# Editing a minibinder against retinoid-binding protein 7

Retinoid-binding protein 7 belongs to the family of intracellular lipid-binding proteins.

Target sequence: MPADLSGTWNLLSSDNFEGYMLALGIDFATRKIAKLLKPQKVIEQNGDSFTIQTCSSLRNYLVKFKVGEEFEEDNKGLDNRKCTSLVTWENDKLTCVQRGEKKNRGWSHWIEGDQLHLEMFCEGQVCKQTFQRA

Starting binder, 84 residues: DKESKREKRAELRAIAAENQEDLRSLIRAKNNLIAILKELAGEDDPESKKRKKRIRSMIRELKREIKEAKRILASLKKKLYKFQ

Backbone model:
């Protein structure tokens, strides 16, 4: 029985977001602004279909996908790269591989206790974030 | 020696150029946030007030970063002057 990630989640902690953004080539000023944001994630899960919305004071981002089905992802407003992305379940972690110009790019979401965990990776950098239910 | 001194001076110039671009980026970002704040000037509901407060806090942080970037550039220019 796969984990249910649905909910409204507030950012609790973030580690090495700077390294991840540097790997993506995000400019200096954008990195400074991004570290000040406290995003809220709204995850809607219906079987294998997901909608993940990331809300902040400046922008809202939304991604929709079905587990096991490749989709074209346009990272407009982040690093502006297009990716062919695939999300699968790996050891109770919802894991995305984002294929494109950047090597080893992707993320994993999973639940431990009351917290949602997110790892974002690009090349040799890993950003680790935790979220608490709103 | 002459070769080492030329190499060090070139390195300092590259660092200064990078810092100058960072400063321009910070100023542009601050001005963009100020523009967003002006667009929200007539919005007085609680959500809009909270959003404006967060944007003002970001502007303050960018002003601190701009001041620091200017300080670093002044130090780099002083070092380059000594390597004439």

The site on the target combines helical residues (Phe28, Ala29, Lys32, Ile33 and Leu36) with loop residues (Asp27, Leu37, Ser57 and Leu58). The binder meets it with two helices, the first lying against target Phe28 and Ala29 and the second running from target Ser57 to Lys32.

All structures here are computed, and every verdict on binding comes from a prediction of the interface, not a measurement. Each mutant is made by editing the best design so far and is compared with it.

## Arginine 54 to valine, leucine 62 to isoleucine, glutamate 65 to proline

This mutant is a poorer predicted binder and is set aside. Before the edits, these second-helix residues rest on target Ser57, Ile33 and Lys32 respectively, and Glu65 also forms a salt bridge with that lysine. Afterwards the binder cannot be placed reliably. Proline and the β-branched valine and isoleucine all favor helices less than the residues they replace, but no single edit can be blamed.

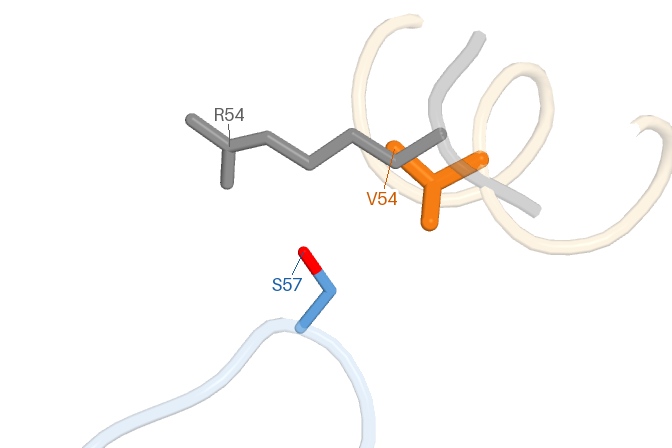
Arginine 54 to valine beside target Ser57, with the old side chain gray, the new one orange and the target blue. Throughout, dashed lines are the polar contacts of just the one model drawn; the text follows the consensus of the predictions, so the two can differ.

## Serine 57 to tyrosine, lysine 67 to proline

The modelled interaction gets stronger, and both edits are carried forward. On the second helix, the binder's small Ser57 has no lasting contact, whereas tyrosine reaches target Leu36, offering an aromatic ring to a nonpolar side chain. Position 67 stays off the target as either residue. The new packing is the likelier cause, though the edits are not tested separately.

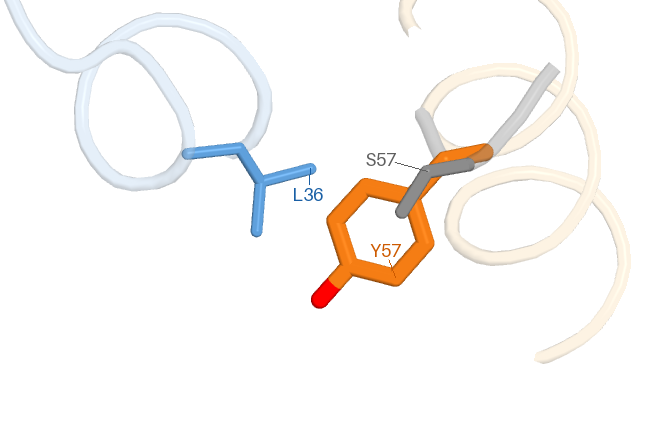
Binder serine 57 to tyrosine, with target Leu36.

## Arginine 54 to methionine

Methionine here is expected to help, so it stays. In the best design so far, Arg54 only grazes target Ser57. Methionine settles against that serine, and binder Met58, one turn along, gains contact with target Ile33. A flexible, uncharged side chain may let the second helix sit more snugly.

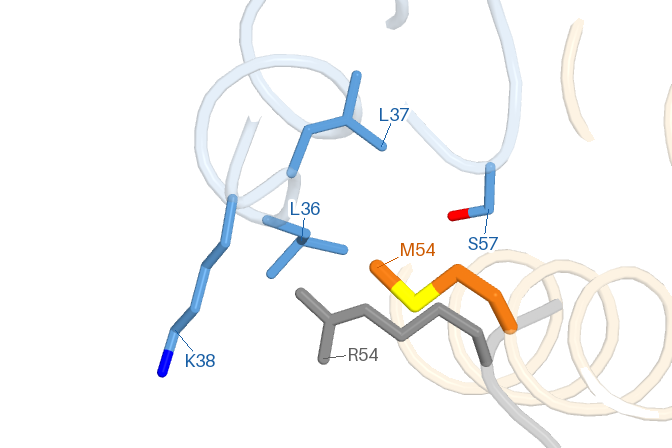
Arginine 54 to methionine, with target Leu36, Leu37, Lys38 and Ser57.

## Leucine 33 to valine

The mutant scores below the best design so far and is dropped. Binder Leu33, on the first helix, lightly touches target Ile33 and Leu58, while the shorter valine keeps only the faint contact with Ile33. Even marginal nonpolar cover may be useful, or valine may suit the helix less well.

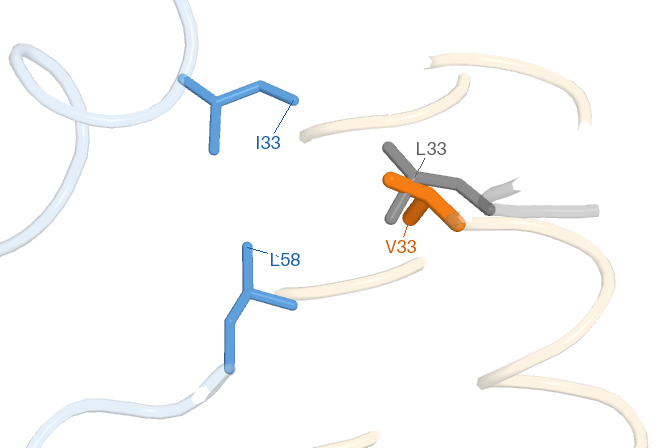
Binder leucine 33 to valine, with target Ile33 and Leu58.

## Arginine 51 to threonine

This single edit makes a far poorer predicted binder and is discarded. Arg51 reaches from the second helix to form a hydrogen bond with the backbone of target Ser57. With threonine, no dependable pose emerges. The short, neutral side chain probably cannot replace arginine's reach or charge beside this loop.

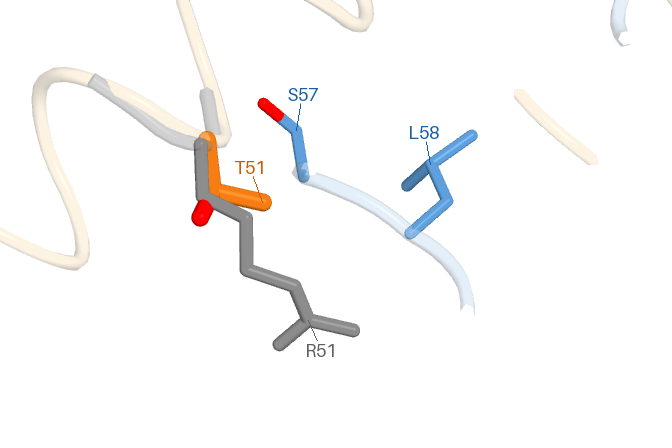
Arginine 51 to threonine, with target Ser57 and Leu58.

## Serine 4 to alanine, aspartate 22 to asparagine, isoleucine 27 to tyrosine

Together these first-helix edits score above the best design so far, and all three are kept. Binder position 22 lies against target Phe28 before and after, while positions 4 and 27 have no regular contact. Shedding a negative charge beside an aromatic ring could be favorable, but the contacts do not explain the gain.

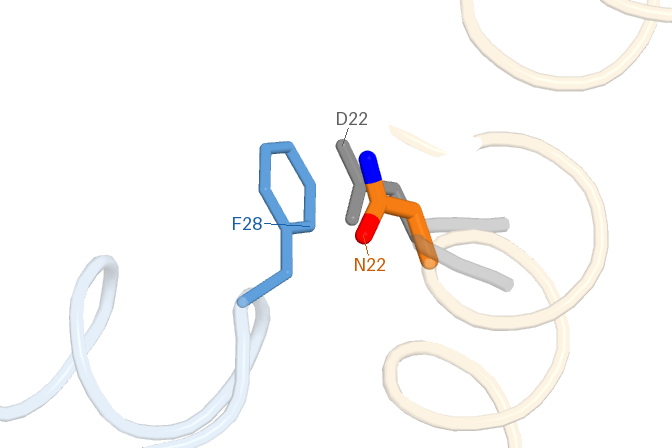
Aspartate 22 to asparagine, with target Phe28.

## Leucine 26 to arginine, arginine 51 to asparagine, glutamate 65 to methionine

The modelled interaction gets much weaker, and none of the edits is retained. Beforehand, binder Leu26 covers target Phe28 and Ala29, Arg51 leans on and hydrogen-bonds to target Ser57, and Glu65 pairs with target Lys32. The mutant has no trustworthy placement. Putting a charge on a nonpolar patch is a plausible cost, as is shortening position 51 again, but their shares are unknown.

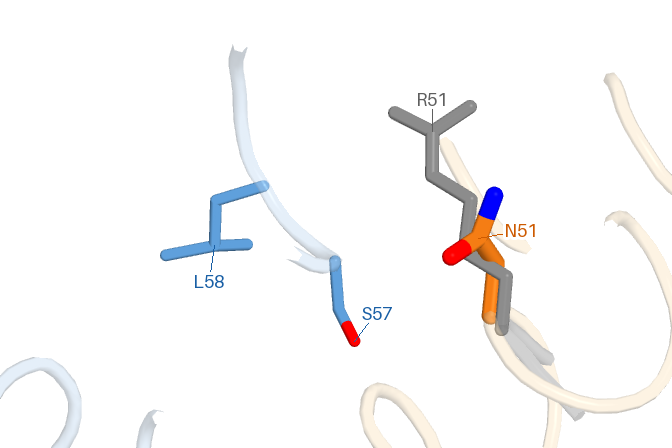
Arginine 51 to asparagine near target Ser57 and Leu58, with the mutant laid onto the earlier design's pose.

## Methionine 58 to isoleucine, glutamate 65 to leucine, alanine 69 to valine

This mutant is a better predicted binder and becomes the best design so far. Along the second helix, Ile58 keeps methionine's contacts with target Ile33 and Leu58 but lets go of Leu37. Leu65 gives up the salt bridge yet still lies against target Lys32, whose long hydrocarbon stem can suit leucine. Val69 reaches target Phe28, with which alanine had no steady contact.

Elsewhere, binder Ser25 trades packing against target Asp27 for a hydrogen bond to it, and Ile55 gains contact with target Leu58. Arg51 loses its hydrogen bond and close packing with target Ser57. Broader nonpolar cover seems to outweigh the lost polar contacts, although the credit belongs to the edits as a set.

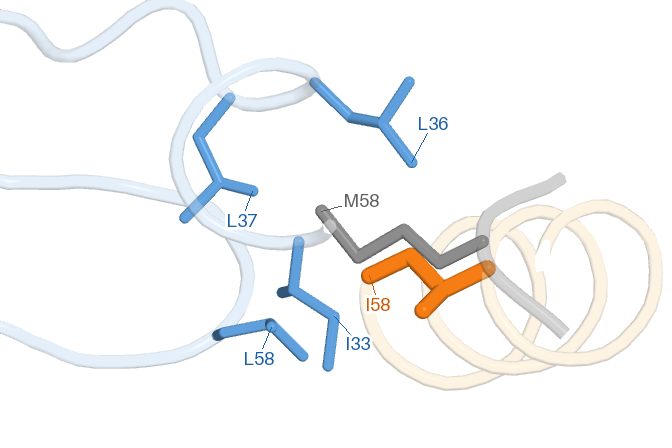
Methionine 58 to isoleucine, with target Ile33, Leu36, Leu37 and Leu58.

## Leucine 26 to tyrosine, isoleucine 55 to phenylalanine

These edits are expected to hurt badly and are left behind. Binder Leu26 fits against target Phe28 and Ala29, and Ile55 against target Leu58. With aromatic rings at both positions, the binder's placement becomes uncertain. One or both rings may be too bulky for spaces that the aliphatic side chains already fill.

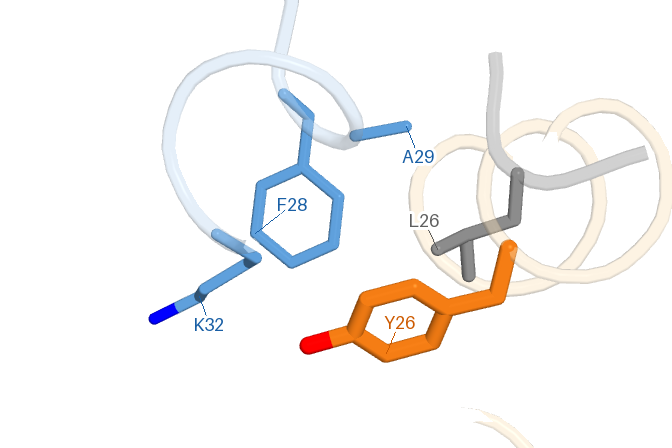
Leucine 26 to tyrosine, with target Phe28, Ala29 and Lys32.

## Leucine 37 to glycine, arginine 51 to lysine

Predicted binding is about the same, so the best design so far stands. Binder position 37, on the first helix, is out of contact either way. Arg51 now only brushes target Ser57 and Leu58, and lysine rests against Leu58. Unlike threonine and asparagine, lysine preserves length and positive charge, which may be why it is tolerated, though it is tested in a later design.

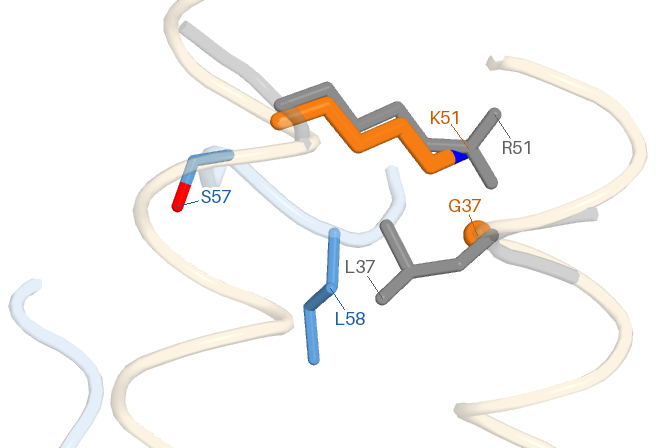
Binder arginine 51 to lysine and leucine 37 to glycine, with target Ser57 and Leu58.

## Aspartate 44 to asparagine, arginine 51 to lysine, leucine 80 to isoleucine

The mutant scores roughly level and is not adopted. Binder position 44, in the loop, and position 80, on the second helix, stay clear of the target. Lys51 skims target Ser57 and Leu58 just as arginine does, again suggesting that either basic residue serves.

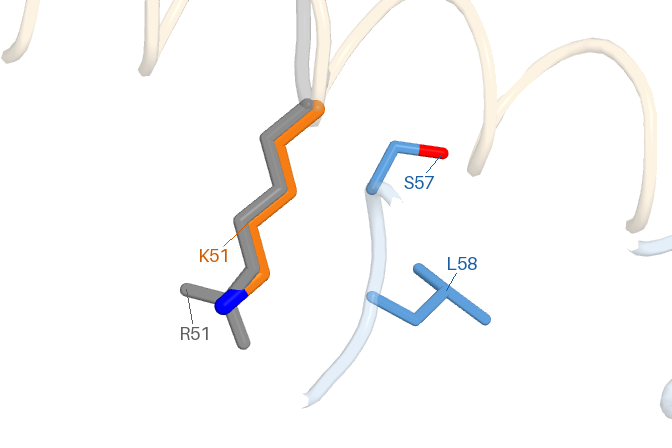
Arginine 51 to lysine, with target Ser57 and Leu58.

## Lysine 30 to arginine, lysine 63 to aspartate

The modelled interaction hardly shifts, and neither edit is kept. The two positions, one on each helix, have no stable target contact before or after. Binder Arg51 regains its hydrogen bond to the backbone of target Ser57, so that bond alone appears to add little in this design.

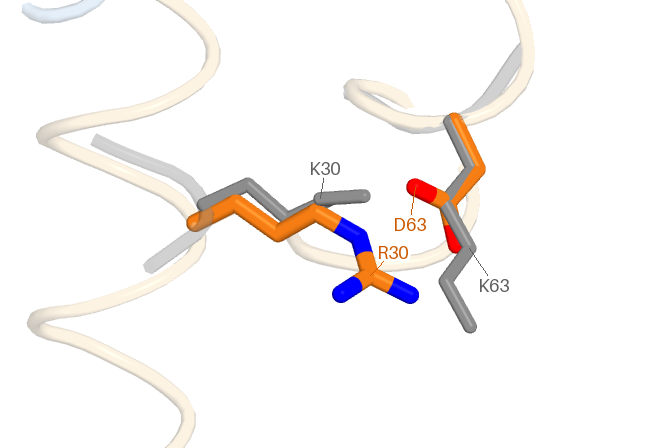
Lysine 30 to arginine and lysine 63 to aspartate, with no target residue close enough to draw.

## Asparagine 22 to glycine, alanine 29 to glycine, leucine 62 to phenylalanine

The result is a poorer predicted binder, which is passed over. Gly22 retains only a trace of asparagine's contact with target Phe28, and Gly29 loses alanine's light touch on target Ala29 and Ile33. Phe62 keeps leucine's contact with target Ile33 and adds target Ala29, while binder Met54 picks up target Leu58. The glycines may cost more than these contacts repay, by removing surface and loosening the first helix, but phenylalanine could also be at fault.

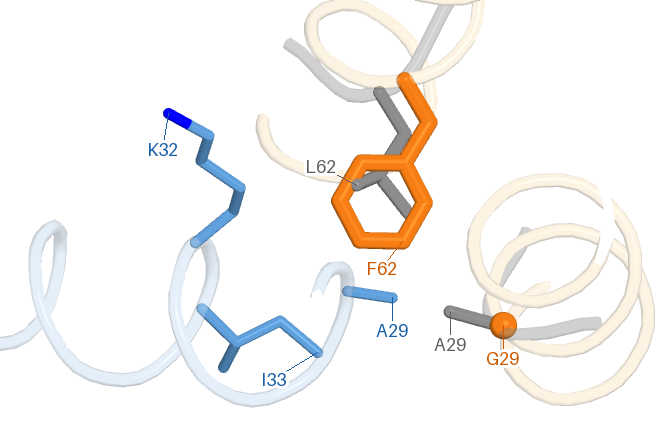
Binder leucine 62 to phenylalanine and alanine 29 to glycine, with target Ala29, Lys32 and Ile33.

## Isoleucine 15 to valine

Valine is expected to make little difference and is not taken up. Neither residue at this first-helix position engages the target, so trimming one carbon presumably leaves the interface alone.

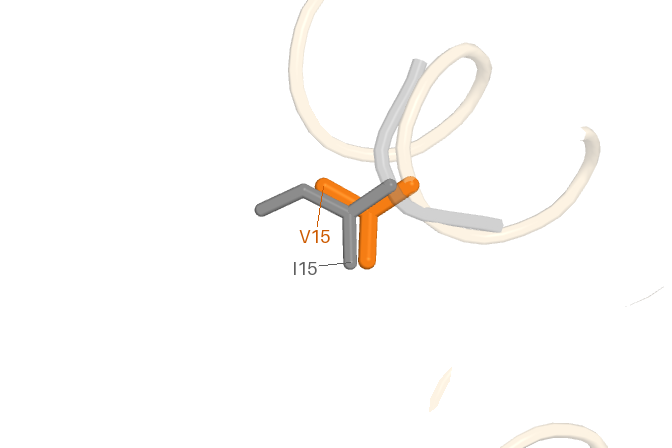
Isoleucine 15 to valine, with no target residue within drawing range.

## Glutamate 7 to leucine, lysine 63 to aspartate, alanine 74 to valine

This mutant scores about even with the best design so far, which stays in place. None of these helical positions holds a target contact in either design. The hydrogen bond from binder Arg51 to target Ser57 reappears, once more without a clear predicted benefit.

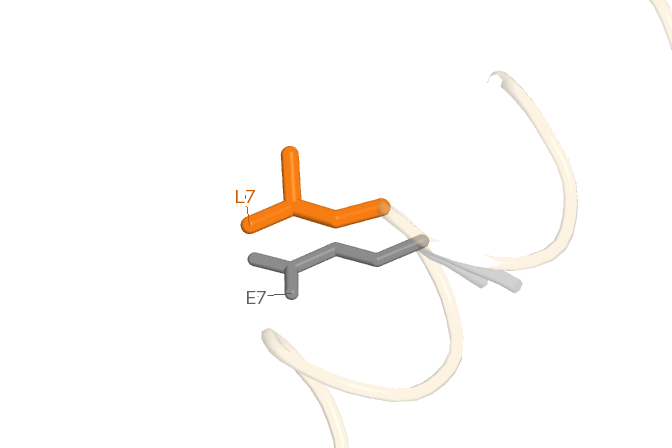
Glutamate 7 to leucine, with no target residue near enough to show.

## Alanine 10 to glutamate, lysine 63 to aspartate, arginine 64 to glycine

Predicted binding is essentially unchanged, and the edits go no further. They make the binder's helices more negative, but only at positions with no consistent target contact, which probably explains the indifference.

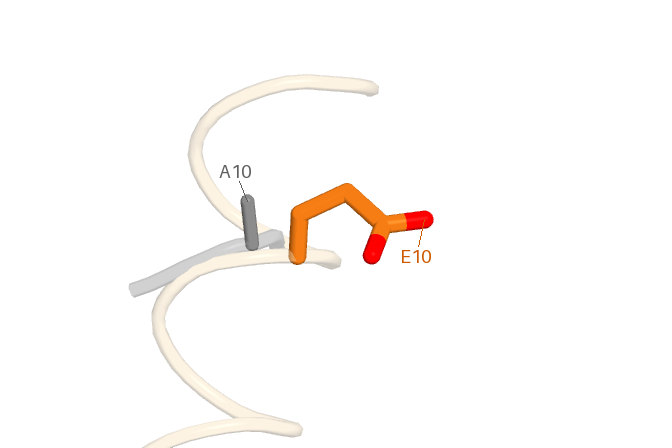
Alanine 10 to glutamate, with no target residue close enough to appear.

## Serine 25 to alanine, isoleucine 58 to arginine, glutamate 61 to arginine

The mutant scores far below the best design so far and is not kept. The binder shifts to a different pose. Ala25 lacks serine's hydrogen bonds to target Asp27 and the backbone of target Ala29. Arg58 loses isoleucine's packing on target Ile33 and Leu58, and position 61 moves from target Leu36 to Lys38. Losing a polar anchor and placing charge at the nonpolar center could each unseat the binder.

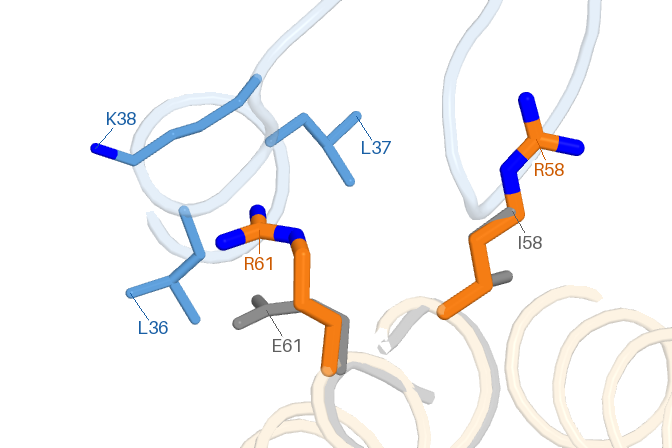
Glutamate 61 to arginine and isoleucine 58 to arginine near target Leu36, Leu37 and Lys38, with the old binder laid onto the new pose.

## The best design

The overall best is the mutant that introduces Ile58, Leu65 and Val69, on top of Tyr57, Pro67, Met54, Ala4, Asn22 and Tyr27. It is a far better predicted binder than the start, with a confidently modelled interface.

Final sequence: DKEAKREKRAELRAIAAENQENLRSLYRAKNNLIAILKELAGEDDPESKKRKKMIRYIIRELKRLIPEVKRILASLKKKLYKFQ

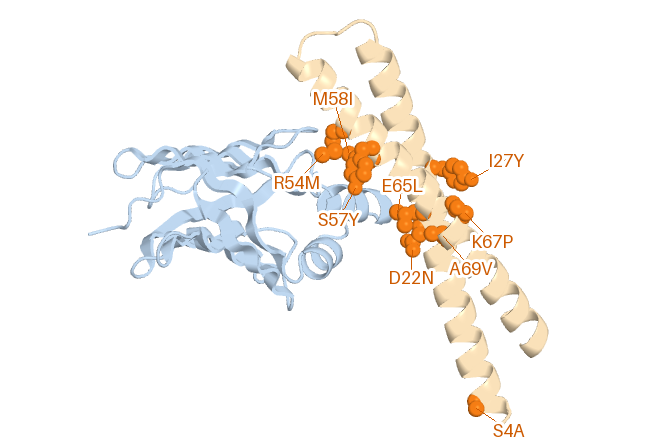
The final complex, with the target pale blue, the binder pale orange and side chains that differ from the start as orange spheres.

## What this target wants

The predictions favor a largely nonpolar face on the binder's second helix. Ile55, Ile58 and Leu62 cover target Leu58 and Ile33, while Tyr57 and Glu61 lie against target Leu36. Met54 meets target Ser57, and Leu65 and Val69 extend the face over target Lys32 and Phe28 without a salt bridge.

On the first helix, they favor leucine at 26 against target Phe28 and Ala29, a neutral asparagine at 22, and a small hydrogen-bonding serine at 25. Leucine is preferred to valine at binder position 33, and position 51 appears to need a long, basic side chain.

The predictions argue against short residues at binder position 51, arginine at 26 or 58, aromatic rings at 26 and 55 together, and glycines in the first helix's contact face. Only the edits at 33, 51 and 54 among these positions are tested alone, so the other preferences are tentative. Edits confined to positions away from the target leave predicted binding about the same.